The starting design is a 65-residue minibinder whose three helices lie against a largely helical surface of its target, a two-component system response regulator from Flavobacteriaceae.

Target sequence: MTKSIIIVDDHVLFSQSLKGLVDSFDGYRVKAVYGNGKELQGNLKKMDLRPDLILLDVRMPLMDGLQTMQWLKQEFPKQKAVALTMENDEETLLKMISFGCRGYLLKDIDPDRFKAALDSVIETGYCFEKELIQELGKKTSAKEQFSEREIEFLQYVCTEMTYKEIAAKMSLSPKTIDGYRENLFTKLQIRSRVGLAVYAIKNNYCTI

Starting design: MSRAERLGERAIRLMEEQGVSPRDIRNFRILLKIAGEIDDIEDQLRAIREAFIFFAIRNEERKNQ

Predicted structure:
Amino acid sequence: MTKSIIIVDDHVLFSQSLKGLVDSFDGYRVKAVYGNGKELQGNLKKMDLRPDLILLDVRMPLMDGLQTMQWLKQEFPKQKAVALTMENDEETLLKMISFGCRGYLLKDIDPDRFKAALDSVIETGYCFEKELIQELGKKTSAKEQFSEREIEFLQYVCTEMTYKEIAAKMSLSPKTIDGYRENLFTKLQIRSRVGLAVYAIKNNYCTI
Amino acid sequence: MSRAERLGERAIRLMEEQGVSPRDIRNFRILLKIAGEIDDIEDQLRAIREAFIFFAIRNEERKNQ
């Protein structure tokens, strides 16, 4: 089944090149290309069949990407949109996410990765950075068994305690705590304490 | 304030505006402290972004109930 895409970008050469690229992908077709958020707004309201995904430039004249996402959140909250940008700006990224964008991609992304990102949004609803989200998805598909000590460690990992403090709390050596950490990193395919803490929060190992 | 501290405070303000639960905001603050132990600033910022995305998705799923 062919998925319909709308592109919103004020740079004509880029948007036409992107249209060509998307149209070259099996299962995708560009339905329309608009130059700004105001043009999208006027046309989307009149559509009988809305697109499966909007590719939205962040910086545009008249009605920029932030204003457009904000409008989409209010008027079409289920409309999937992915931001395209030339630069990583942390504040803009957070705002686009908070207004409901389903991904945030750089315009210089490799075509194969771009197709994979489109596939991910259509399939899972999001195409954000893969490491944390991918690991969360894997663990919901299989129930992990943890020892009582591993569970206790997970409960502390989402607190403000250092690993040294956790070791003391559990009456274990720092080397033993390092072992629990590395074993869980491997078992859960997680690479950071923040990732372990997020896992613990998602799976209700954290207490308040 | 460091870049990471500014990003974290901005993230909390956005979470409050979007109605994220007080429990999730408290957990995010803990994740900010954990991320603060990361030496490399770009890795620290990445951890903050990933944590924010997690809670943003969680909040959207709650709202779709």

Binder helix 1 runs along target residues Glu90 to Ser98, while helix 2 meets the target around Glu160, Val194 and Ile201. Helix 3 reaches both regions and the target's Tyr126 to Leu136 segment. All structures and effects described here are computed, and none has been confirmed by experiment. Each mutant is compared with the parent, the best design up to that point.

## A11L

Ala11, in binder helix 1, only grazes target Leu94. With leucine here, the mutant is a poorer predicted binder. It has no reliable pose, so the cause is uncertain, though the larger side chain may lack room.

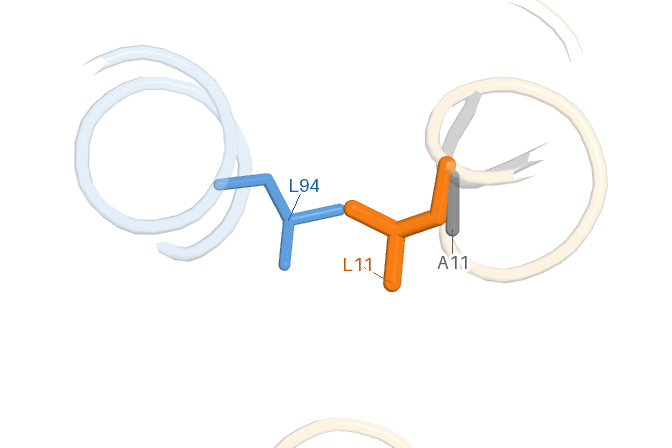
A11L overlaid on the parent's pose near target Leu94, with the old side chain gray, the new one orange and the target blue. Throughout, dashed lines are the polar contacts of just the one model drawn; the description keeps to bonds found in a majority of the models.

## F54V

Valine replaces Phe54 of binder helix 3, which rests against target Leu136, Val198 and Lys202. Computed binding goes down. The mutant cannot be placed with confidence, but a short, branched side chain probably cannot span the surface that the ring covers.

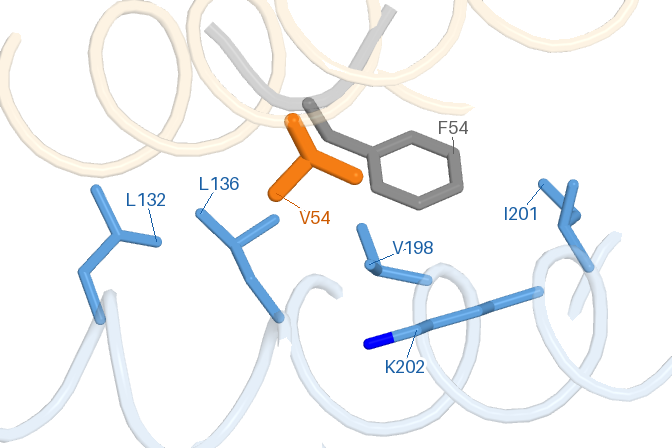
F54V with target Leu132, Leu136, Val198, Ile201 and Lys202.

## F55D

The neighboring binder residue, Phe55, lies on target Ile201 and is changed to aspartate. This mutant is predicted to bind far worse, and no dependable pose emerges. The substitution likely both removes a hydrophobic contact and puts a charge where it is poorly solvated.

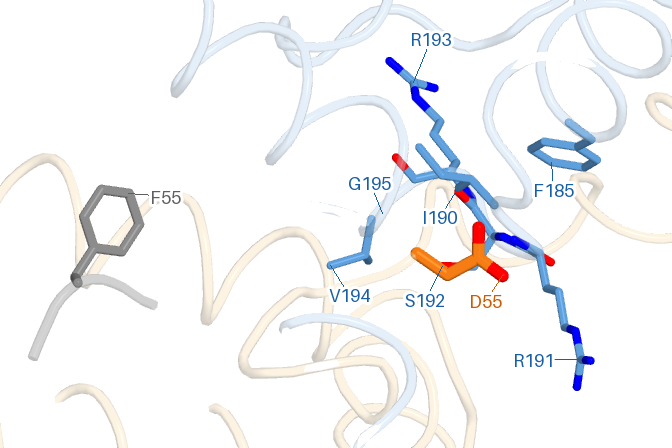
D55 of the F55D mutant overlaid on the parent's pose, with target Phe185 and Ile190 through Gly195.

## I30Y and K33R

Two substitutions fall in binder helix 2, where Ile30 touches target Thr159 and Glu160, and Lys33 forms a salt bridge with that glutamate. Together they make a much poorer predicted binder, with no well-defined pose. Arginine preserves the charge, making the bulky tyrosine the likelier cause, but this mutant cannot separate the two.

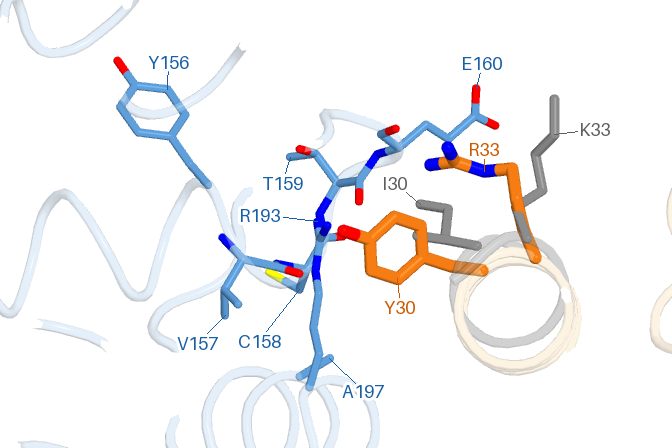
I30Y and K33R overlaid on the parent's pose, with target Tyr156 through Glu160, Arg193 and Ala197.

## R10L

Arg10 of binder helix 1 forms a salt bridge with target Glu91 but also sits near the positive charge of target Lys95. When it becomes leucine, computed binding goes up, and R10L is carried forward. Leu10 lies against both target residues. Relief of charge repulsion, along with nonpolar contact with their methylene groups, plausibly outweighs the lost salt bridge.

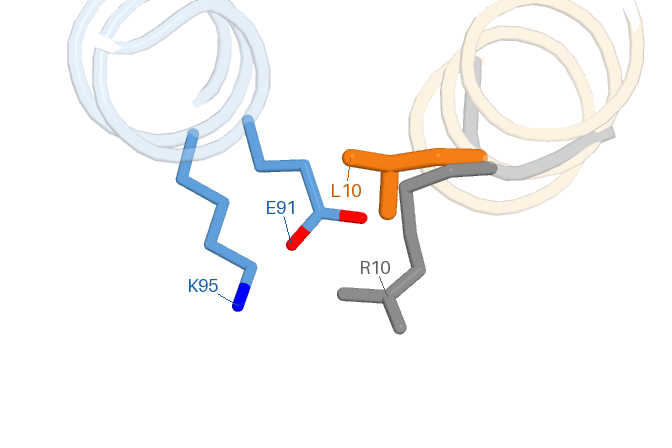
R10L with target Glu91 and Lys95.

## F55L

Leucine takes the place of binder Phe55, the ring on target Ile201. The mutant is predicted to bind worse than the parent. Leu55 makes no lasting target contact, and in binder helix 2, Leu31 gains target Ala197 while Ile30 loses target Glu160. Hydrophobicity alone seems insufficient without the ring's reach.

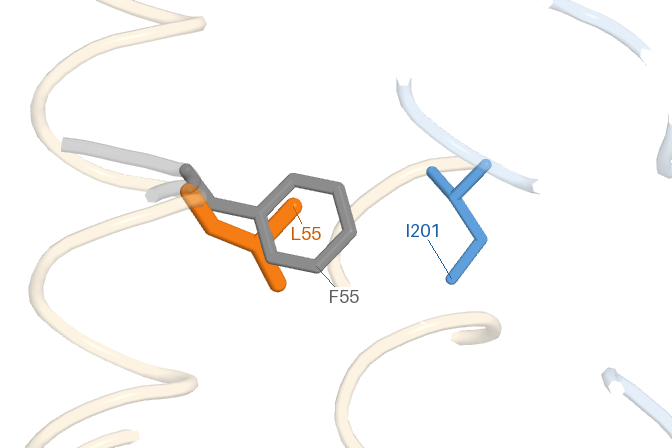
F55L with target Ile201.

## L14N and I53Y

Leu14 of binder helix 1, which contacts target Leu94, Lys95 and Ser98, becomes asparagine. Ile53 of helix 3, set against target Ile97, Phe128 and Ile133, becomes tyrosine. Computed binding goes down sharply, leaving no trustworthy pose. Both substitutions bring polar groups into largely nonpolar contacts, and either or both could be responsible.

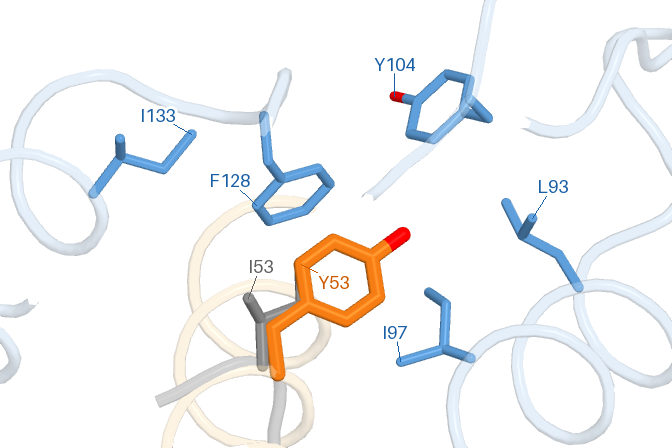
I53Y with target Leu93, Ile97, Tyr104, Phe128 and Ile133.

## F52K

Phe52 in binder helix 3 covers target Leu94 and Ile97. Lysine in its place gives a far poorer predicted binder. The pose is unresolved, but a flexible, charged side chain is presumably a poor partner for these aliphatic residues.

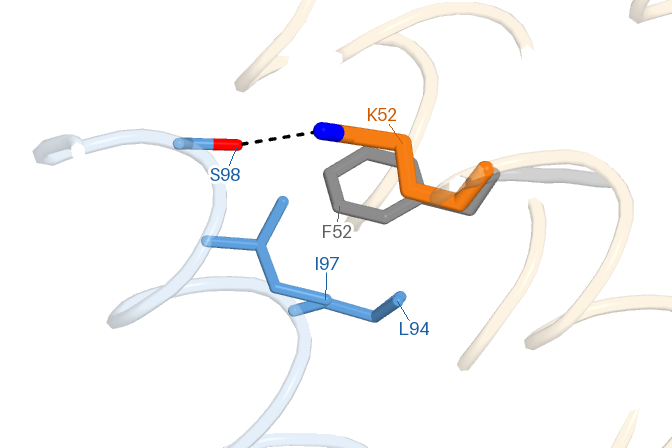
F52K with target Leu94, Ile97 and Ser98.

## F55S

Here binder Phe55, which contacts target Ile201, becomes a small, polar serine. Computed binding goes down. Like leucine, serine keeps no steady hold on the target, and the same helix 2 contacts shift. All three substitutions at this position suggest that the ring matters, with aspartate's charge perhaps adding a further penalty.

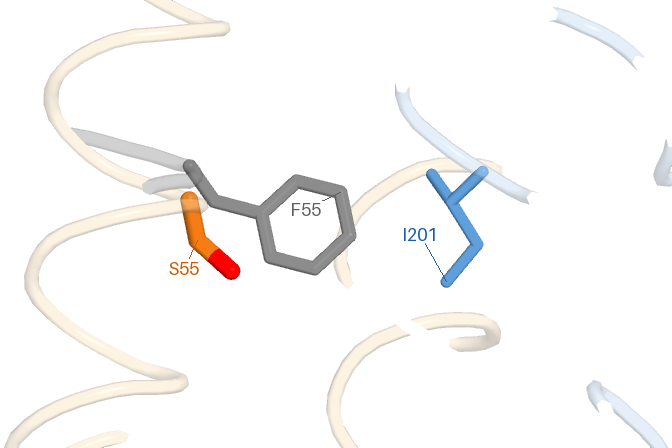
F55S with target Ile201.

## A56M

Ala56 of binder helix 3 makes only glancing contact with target Ile97. The methionine mutant is predicted to bind far better and becomes the parent, retaining R10L. Met56 settles against target Ile97 and Ser98, so its long, flexible side chain probably fills space that alanine leaves empty.

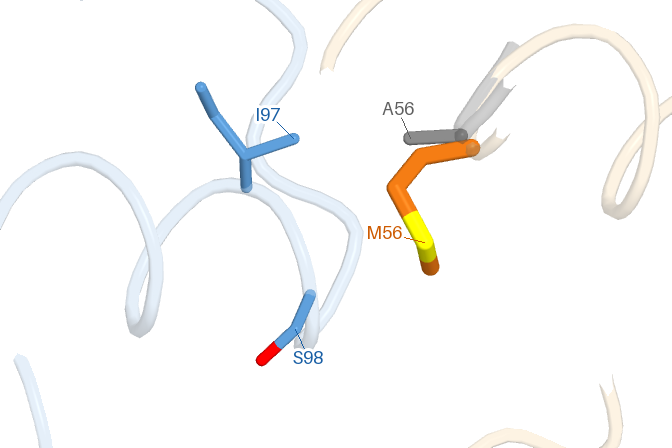
A56M with target Ile97 and Ser98.

## A47K

Lysine replaces Ala47, which sits on target Val194 earlier in binder helix 3. The result is a much poorer predicted binder. Lys47 still touches that valine, and binder Arg23 gains a hydrogen bond to the backbone of target Cys206, so the contacts do not explain the drop. One possibility is the cost of partly burying an unpaired charge.

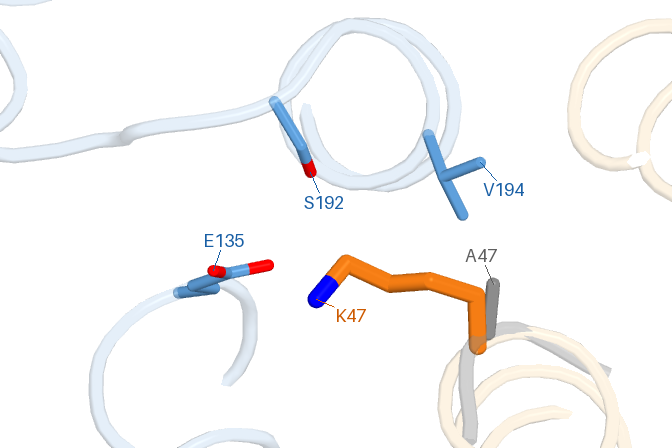
A47K with target Glu135, Ser192 and Val194.

## A47L and E50A

Binder Ala47, on target Val194, now becomes leucine. One turn along, alanine replaces Glu50, which touches target Leu132 and lies near the like-charged target Glu129. This mutant is a better predicted binder, and both substitutions join the parent.

Leu47 reaches target Glu135, Ser192 and Val194, while Ala50 meets target Glu135 and Leu136. Binder Arg46 gains a salt bridge to target Glu135, binder Arg49 switches its bridge from target Glu129 to Glu131, and binder Ile30 loses target Glu160. Fuller packing and removal of an acid from an acidic neighborhood may both help, although neither substitution is tested alone.

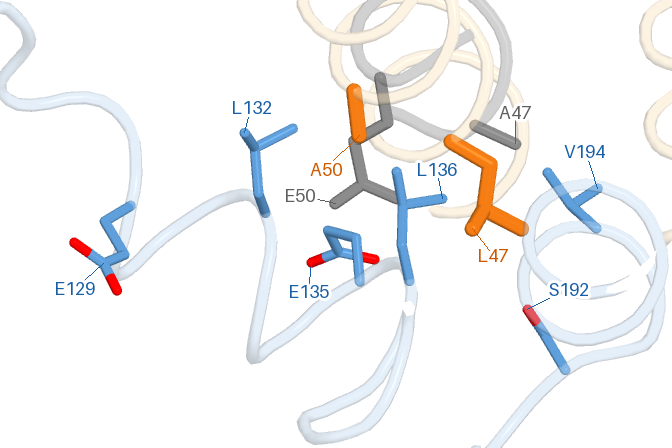
A47L and E50A with target Glu129, Leu132, Glu135, Leu136, Ser192 and Val194.

## L14F

Binder Leu14, lying against target Leu94, Lys95 and Ser98, is enlarged to phenylalanine. Computed binding goes down steeply. The ring keeps the first two contacts but loses Ser98. Binder Arg46 and Leu47 also lose target Glu135, although contacts appear elsewhere with target Leu132, Cys158 and Val198. The ring may fit poorly enough to shift the whole binder.

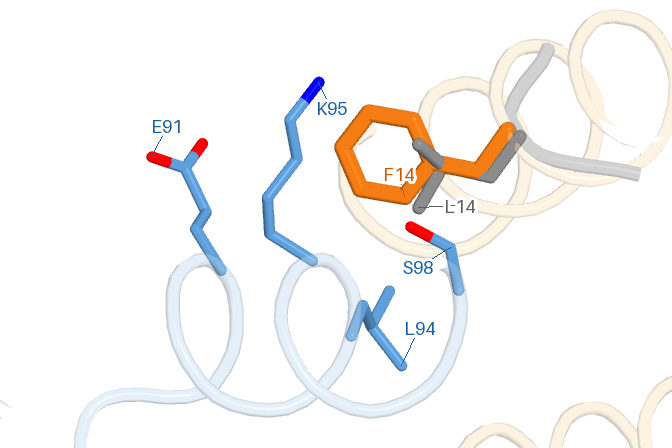
L14F with target Glu91, Leu94, Lys95 and Ser98.

## R26F

Arg26 of binder helix 2 just brushes target Ile208. With phenylalanine there, the mutant is predicted to bind much worse. Phe26 rests on that isoleucine and binder Ile30 regains target Glu160, so the contacts offer no explanation. Added contact does not by itself make a better design.

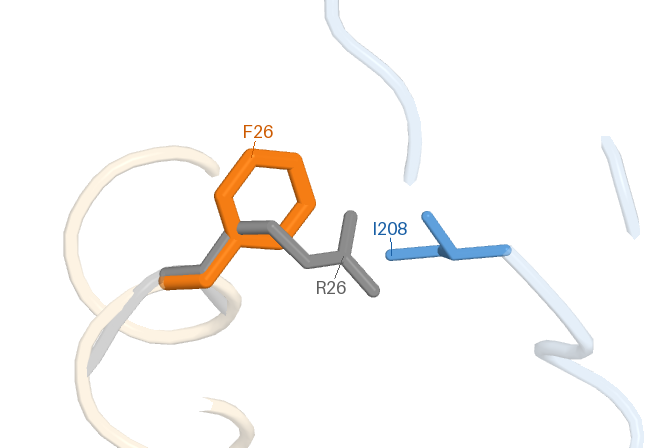
R26F with target Ile208.

## I30Y

Tyrosine replaces binder Ile30, which touches target Thr159 in the parent, this time with Lys33 unchanged. The mutant is a far poorer predicted binder. Tyr30 contacts target Cys158 and Ile208 instead. Binder Leu7 and Leu31 gain target Glu91 and Val198, respectively, but binder Arg46 and Ala50 lose packing against target Glu135, and binder Phe54 loses target Val198. The bulky ring appears to unseat helix 3 indirectly, and it could account for the earlier result with K33R.

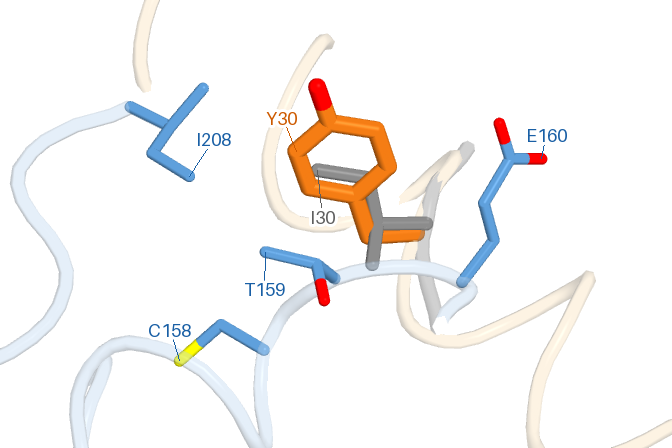
I30Y with target Cys158, Thr159, Glu160 and Ile208.

## What the target asks of a binder

The best design carries R10L, A47L, E50A and A56M. It is predicted to bind far better than the starting design, through a confidently modelled interface.

Final design: MSRAERLGELAIRLMEEQGVSPRDIRNFRILLKIAGEIDDIEDQLRLIRAAFIFFMIRNEERKNQ

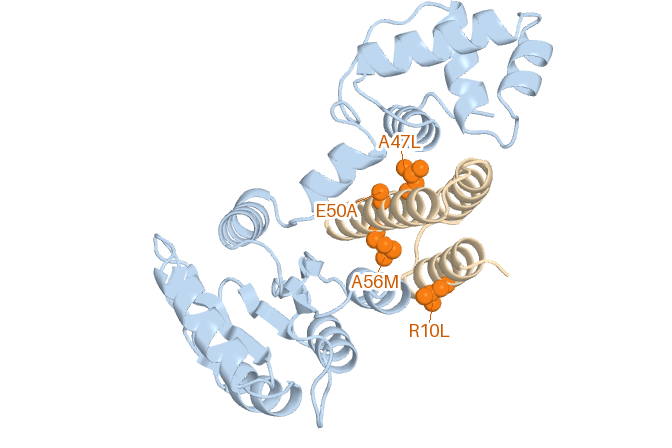
The final complex, with the target pale blue, the binder pale orange and the side chains changed by R10L, A47L, E50A and A56M as orange spheres.

The predictions favor a hydrophobic face on binder helix 3. Phenylalanines at 52, 54 and 55 cover target Leu94, Ile97, Val198 and Ile201, while Ile53 and the long side chain of Met56 close around target Ile97. On the other helices, medium-sized aliphatic residues suit binder positions 10, 14 and 30. Near the target's acidic Glu129 to Glu135 stretch, binder Leu47 and Ala50 are favored as a pair. Salt bridges border these contacts, running from binder Lys33, Arg46 and Arg49 to target glutamates.

The predictions disfavor lysine at binder positions 47 and 52, aspartate at 55, and smaller replacements for the rings at 54 and 55. They also suggest avoiding like charges near target Lys95 and Glu129. Extra bulk is favored only where there appears to be room for it, as at binder position 56, whereas leucine at 11 and aromatic rings at 14, 26 and 30 all lower computed binding.